# Editing a nanobody against an ABM domain-containing protein

The starting design was a 124-residue nanobody (VHH) that sat against a mostly helical face of its target, an ABM domain-containing protein.

Target sequence: MTATPNGYVTVIWQTRAKPGRETDLKDFISAAVTPSRNDPGNIDYEAHEVEGQPGSFVIYERWESREHLDAHLGAPRMADLVPRMLELIDGSIEDGITLLRPFRPAR

Starting nanobody: EVQLVESGGGLVQPGGSLRLSCAASRFTFSTFFMYWVRQAPGKGLEWVSEINQDGGSTKYPDSVKGRFTISRDNAKNTLYLQMNSLRPEDTAVYYCAAFRYKPSPDKVLFESYRGQGTLVTVSS

Backbone model:
Amino acid sequence: MTATPNGYVTVIWQTRAKPGRETDLKDFISAAVTPSRNDPGNIDYEAHEVEGQPGSFVIYERWESREHLDAHLGAPRMADLVPRMLELIDGSIEDGITLLRPFRPAR
Amino acid sequence: EVQLVESGGGLVQPGGSLRLSCAASRFTFSTFFMYWVRQAPGKGLEWVSEINQDGGSTKYPDSVKGRFTISRDNAKNTLYLQMNSLRPEDTAVYYCAAFRYKPSPDKVLFESYRGQGTLVTVSS
Repeated sequence: MTATPNGYVTVIWQTRAKPGRETDLKDFISAAVTPSRNDPGNIDYEAHEVEGQPGSFVIYERWESREHLDAHLGAPRMADLVPRMLELIDGSIEDGITLLRPFRPAR
Repeated sequence: EVQLVESGGGLVQPGGSLRLSCAASRFTFSTFFMYWVRQAPGKGLEWVSEINQDGGSTKYPDSVKGRFTISRDNAKNTLYLQMNSLRPEDTAVYYCAAFRYKPSPDKVLFESYRGQGTLVTVSS
């Protein structure tokens, strides 16, 4: 069965540039937005700067399914970009990724 | 346990050449995207070169393009970096690195490995 609206995959990706690489990381993230929105199953892909923290970013994503997210993360384009991005960020990509499931509000 | 072991570093004069090697073991080398990064004294890590799984695609930043050549031999599980026309600015510890996205049932999982590095010093 296809997932209900609650079956969407929500991703919060938090990342921070190494000192002195803030503009480089912003440029990499900015260049990733439109291609990611064009990947099959993307519902949202929204990049944000963290207020008051230059060089810190949060990307909000929604995908129709986990399979769509996996296809996105495994695309040749992504493997091409990740090594360059890893040189710009503090830490790892996966440590900044949180997978979320929505839940209904109390009525 | 995954191992990436760099070798071939050393002292070289400006304009000289070095060939770095990276021996990989205990993982399926041919399924990994491979790359080189370097760290100059007192600086952060800088991406230097990358090569896809079958060697059909390579990329370089402008700072080394035309001087450095990345290659891989999947039969020998070895990554290479040929460095020509070396400059003092190329002085750094050079690290071999591997990356693969691995689908996982309940989390996002990347496999990312980095070796211990080999020192390249470019000086008169």

All complexes were modelled, and the outcomes are predictions drawn from them, not measurements. Residues are numbered sequentially along each chain, not by an antibody scheme.

The binder's CDR3 laid F99, Y101, V108 and F110 across a surface that included target L73, V82, I93 and I97. Binder F33, Y35 and W47 covered the target helix around A79, P83 and R84. Binder E50, K59 and R114 formed salt bridges with target R84, D80 and E87, respectively.

## 1. Y101->N

Binder Y101, in CDR3, hydrogen-bonded to target D70 and lay against D70, L73 and G74. Asparagine was predicted to weaken binding greatly. The mutant could not be placed reliably, perhaps because a short amide cannot span the surface that tyrosine covered.

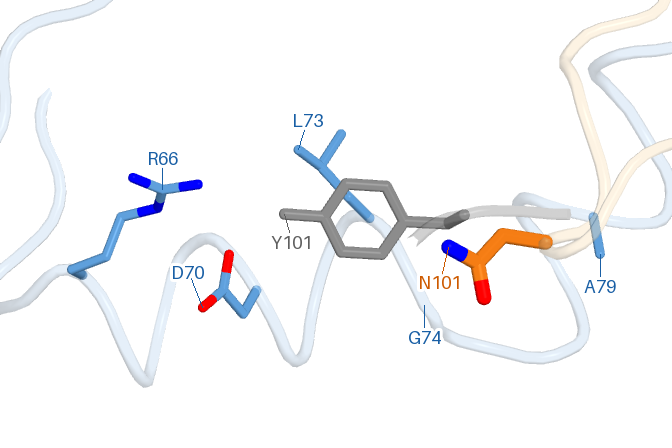
Y101->N laid onto the earlier pose, with the old side chain gray, the new one orange and target R66, D70, L73, G74 and A79 blue. Dashes in these pictures mark polar contacts in a single prediction; the text follows the consensus of the predictions, so the two can differ.

## 2. F99->T

Threonine replaced binder F99, a CDR3 ring resting on target V82. The mutant ranked far lower than the starting design. No dependable pose emerged, which suggests that the ring's nonpolar bulk helped seat the loop.

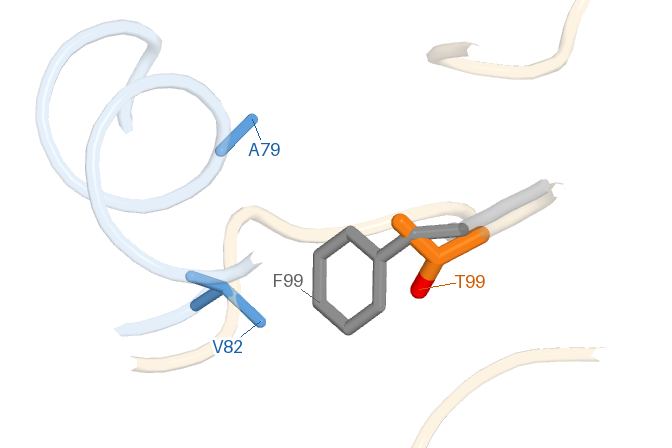
F99->T laid onto the earlier pose, beside target A79 and V82.

## 3. S104->G

This edit removed the side chain of binder S104, a CDR3 residue with a backbone hydrogen bond to target R66. It was predicted to be neutral and was not kept. Glycine retained the bond, and binder F110 picked up target L73. The serine side chain probably contributed little.

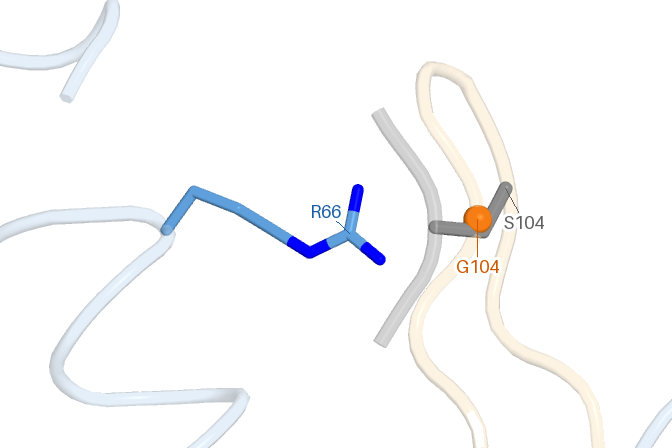
S104->G next to target R66.

## 4. F110->Q

Binder F110, in CDR3, leaned on target I93 and E94. Changing it to glutamine was predicted to be highly damaging. The model settled on no clear arrangement, plausibly because a flexible polar group is a poor substitute for a ring beside isoleucine.

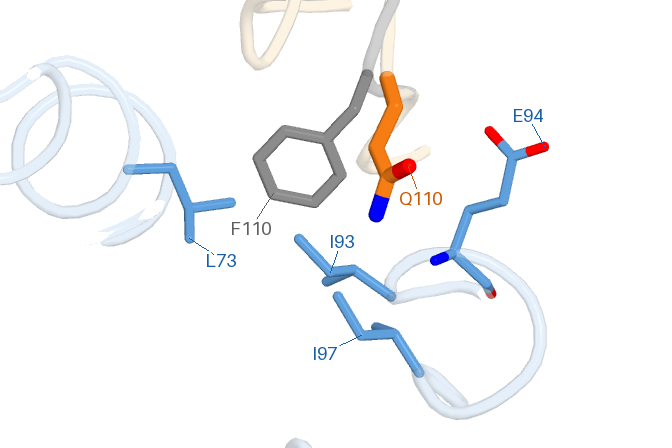
F110->Q among target L73, I93, E94 and I97.

## 5. F99->R

Arginine took the place of binder F99 and its contact with target V82. This mutant underperformed badly in silico and had no trustworthy pose. Since both a small polar residue and a long charged one fared poorly, the site likely needs hydrophobic character as well as size.

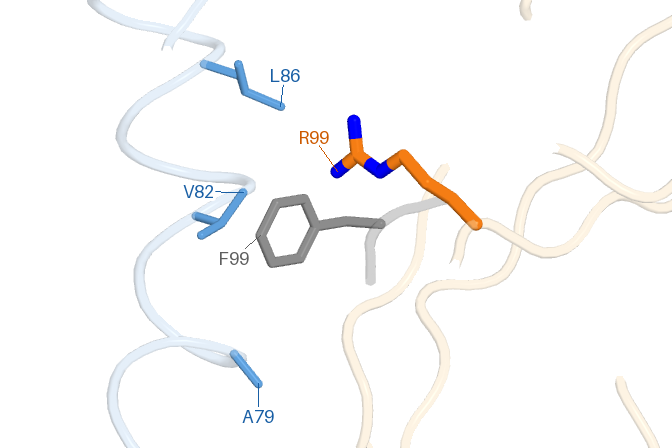
F99->R near target A79, V82 and L86.

## 6. Y101->L

Leucine was substituted for binder Y101, which touched target D70, L73 and G74. It ranked far below the starting design, and its placement was uncertain. Hydrophobicity alone seemed insufficient, as leucine has neither the flat ring nor a hydroxyl for D70.

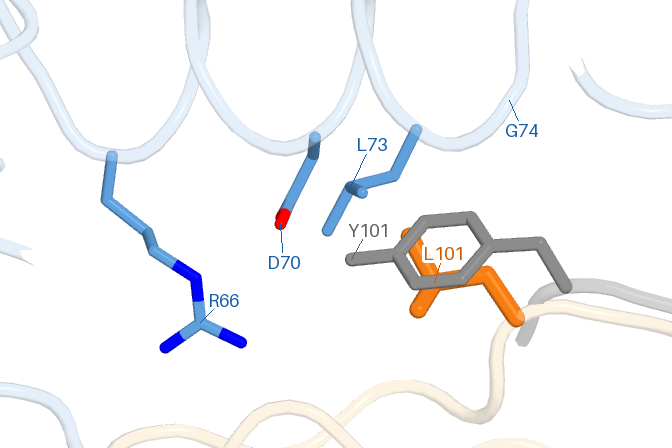
Y101->L with target R66, D70, L73 and G74.

## 7. V108->W

Binder V108, a CDR3 residue nestled against target L73, I97 and L99, was enlarged to tryptophan. The edit was predicted to be deleterious.

Tryptophan kept those contacts and added target R66 and L69, but the pose moved. Binder K59 lost its salt bridge to target D80, and binder K107 its backbone hydrogen bond to target R66. The bulky ring may have forced a less favorable seating.

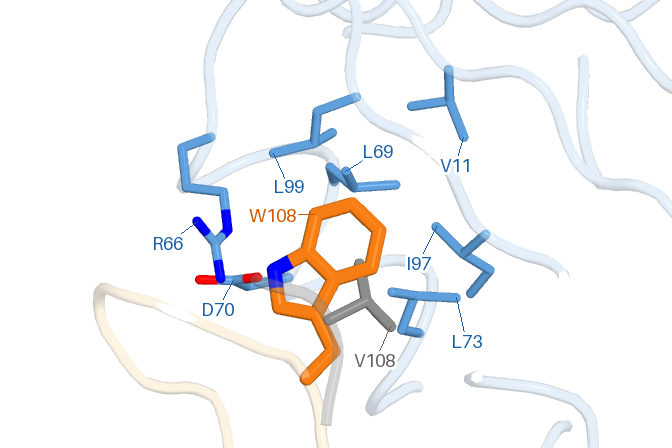
V108->W amid target R66, L69, L73, I97 and L99.

## 8. F110->Y

A hydroxyl was added to binder F110, the ring beside target I93 and E94. The edit was predicted to be tolerated, with no clear gain, and was set aside. Tyrosine touched target L73, V82 and I93 and hydrogen-bonded to the L73 backbone. The contrast with glutamine suggests that the aromatic ring mattered most.

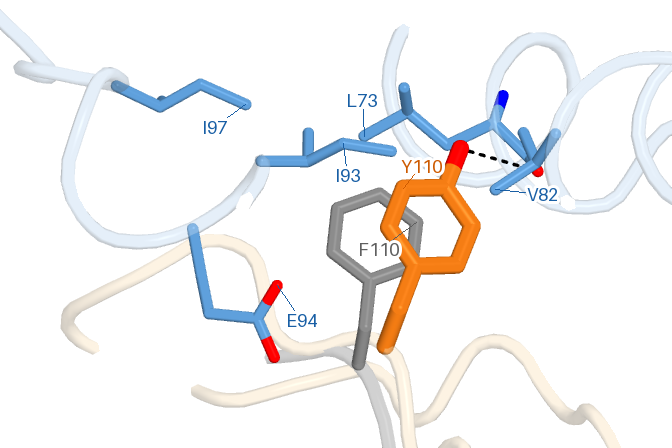
F110->Y with target L73, V82, I93, E94 and I97.

## 9. R100->T

Binder R100, in CDR3, had no lasting contact with the target. Swapping it for threonine left the ranking essentially unchanged, so arginine stayed. Threonine also failed to engage the target, consistent with a position outside the interface.

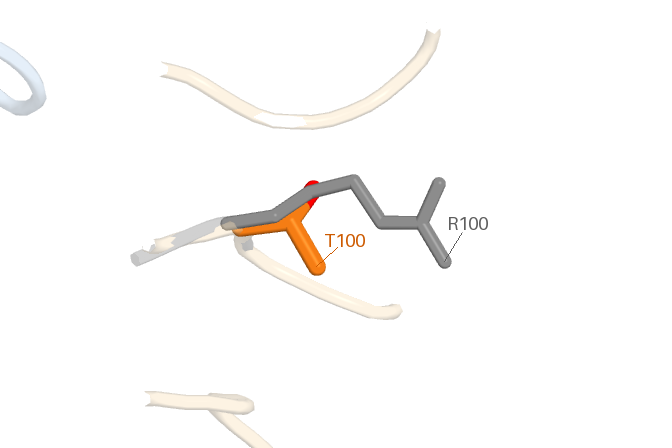
R100->T, with no target residue close enough to draw.

## 10. V108->L

Binder V108, on target L73, I97 and L99, was lengthened to leucine. Predicted binding stayed about the same, and the edit was not adopted. Leucine reached target L69 as well, but the extra hydrophobic contact apparently bought little.

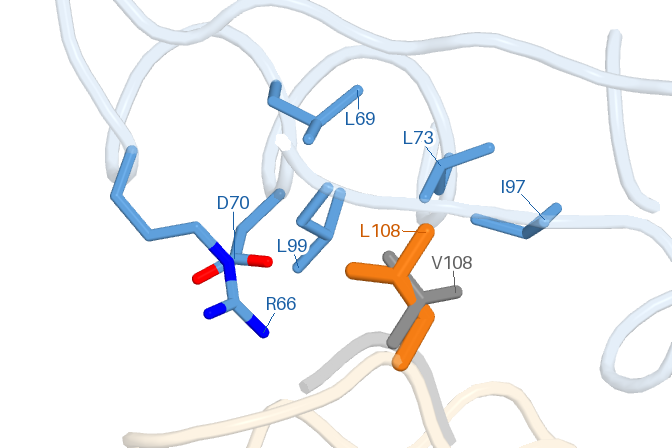
V108->L facing target L69, L73, I97 and L99.

## 11. Y101->T

Threonine replaced binder Y101, the hydrogen-bond partner of target D70. The change was predicted to be severely deleterious and yielded no reliable complex. Threonine does carry a hydroxyl, but probably too close to the backbone to do the same job.

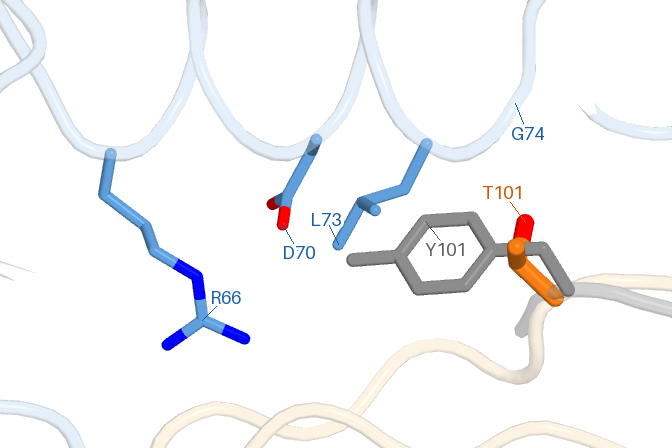
Y101->T beside target R66, D70, L73 and G74.

## 12. V108->S

Small, polar serine replaced binder V108 at the patch formed by target L73, I97 and L99. The mutant ranked higher and became the best design so far.

Serine held no persistent contact, and the nanobody repositioned. Binder Y35 gained a hydrogen bond to the target A79 backbone and contact with V82, while binder W47 moved from target R84 to P83. Binder K107 lost its bond to target R66. Less bulk at 108 may have let other residues settle better.

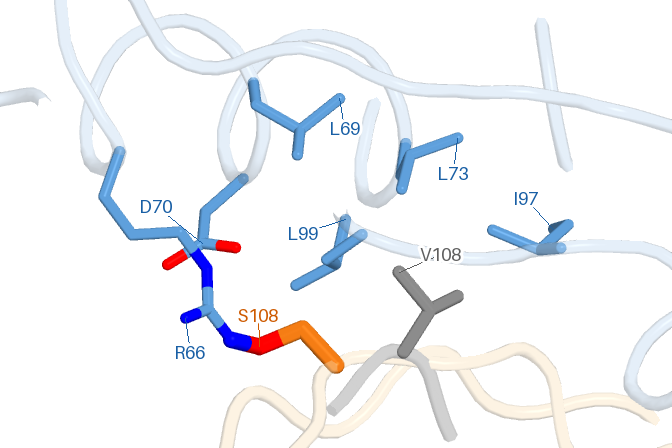
V108->S near target L73, I97 and L99.

## 13. L109->G

With S108 in place, binder L109, a CDR3 residue touching target I97, became glycine. This was predicted to strengthen binding and was carried forward.

Glycine had no stable contact of its own. However, binder S108 now met target I97, binder F110 traded target L73 for M85, and binder Y35 closed against target A79. A smaller, more flexible residue possibly eased the fit of its neighbors.

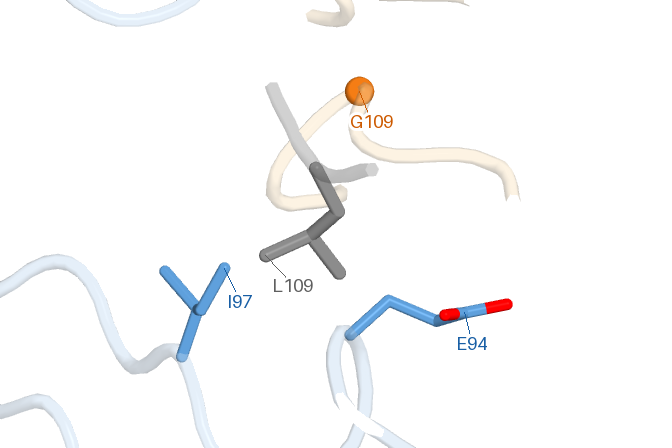
L109->G alongside target E94 and I97.

## 14. Y101->F

In the design carrying S108 and G109, this edit removed the hydroxyl of binder Y101, which still bonded to target D70 and touched L73 and G74. The mutant ranked far lower than the best design so far and could not be posed convincingly. Because the ring remained, the result points to the hydroxyl, most likely through its bond to D70.

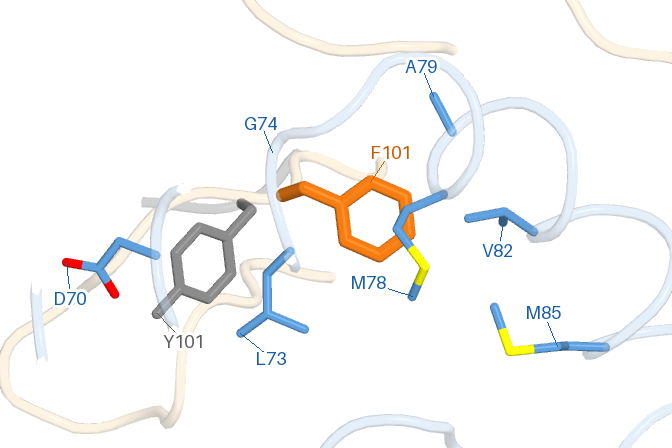
Y101->F with nearby target residues including D70, L73 and G74.

## 15. S112->L

Binder S112, in CDR3, hydrogen-bonded to target E94 before it was changed to leucine. The mutant outperformed the best design so far in silico and took its place.

Leucine gave up that bond and settled against target V82 and L86, while binder W47 gained a backbone hydrogen bond to target E87. Covering two nonpolar residues a helical turn apart was probably worth more than a polar contact for which water competes.

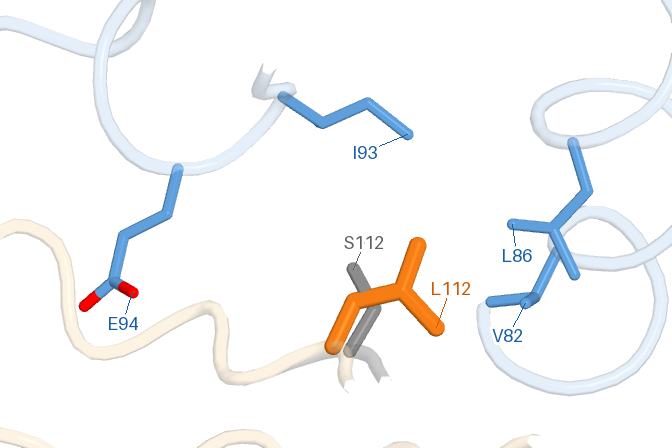
S112->L among target V82, L86, I93 and E94.

## 16. G109->I

Isoleucine replaced binder G109, which only grazed target E94. The edit was predicted to weaken binding, so glycine was retained.

Isoleucine pressed on target E94, and binder K107 regained its bond to target R66. Meanwhile, binder W47 lost its bond to target E87, and binder S108 parted from target I97. As with the original leucine, a bulky residue here may have hindered the loop's fit.

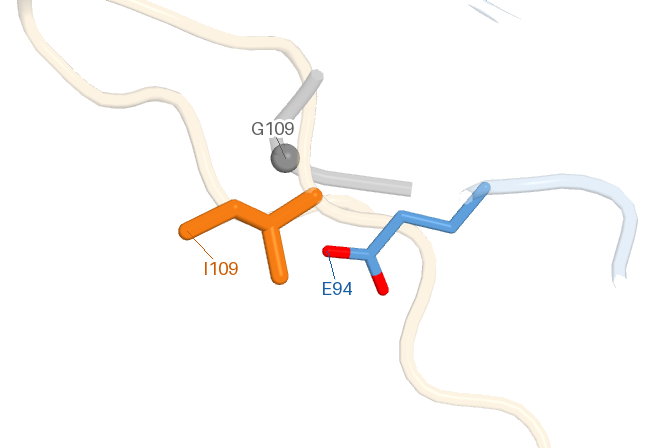
G109->I next to target E94.

## The best design and what the predictions favor

The best design combined V108->S, L109->G and S112->L. It ranked far higher than the start, and its interface was predicted with confidence.

Final nanobody: EVQLVESGGGLVQPGGSLRLSCAASRFTFSTFFMYWVRQAPGKGLEWVSEINQDGGSTKYPDSVKGRFTISRDNAKNTLYLQMNSLRPEDTAVYYCAAFRYKPSPDKSGFELYRGQGTLVTVSS

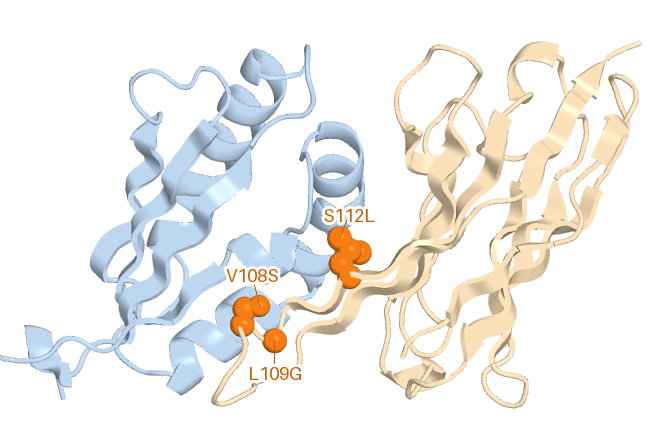
The whole final complex, with the target pale blue, the binder pale orange and the side chains that differ from the start as orange spheres.

The predictions favor three aromatic anchors in the binder's CDR3. Position 101 needs tyrosine, which covers target L73 and G74 while bonding to D70, and even phenylalanine fell far short. Position 99 favors phenylalanine against target M78, A79 and V82. Position 110 suits a ring against target M78, M85, I93 and I97, with tyrosine tolerated in the starting design.

Around these anchors, the models prefer leucine at binder 112 to cover target V82 and L86, and small residues at 108 and 109. In the final complex, binder S108 hydrogen-bonded to the target E94 backbone. Binder Y35, W47 and K59 supported the interface along target A79 to E87, though they were never edited.

The changes to avoid are losing the hydroxyl at 101, replacing the rings at 99 or 110 with nonaromatic polar or charged groups, and placing tryptophan at 108 or a bulky residue at 109. Extra contacts at one position did not reliably improve predicted binding, so each edit is best judged by how the whole interface responds.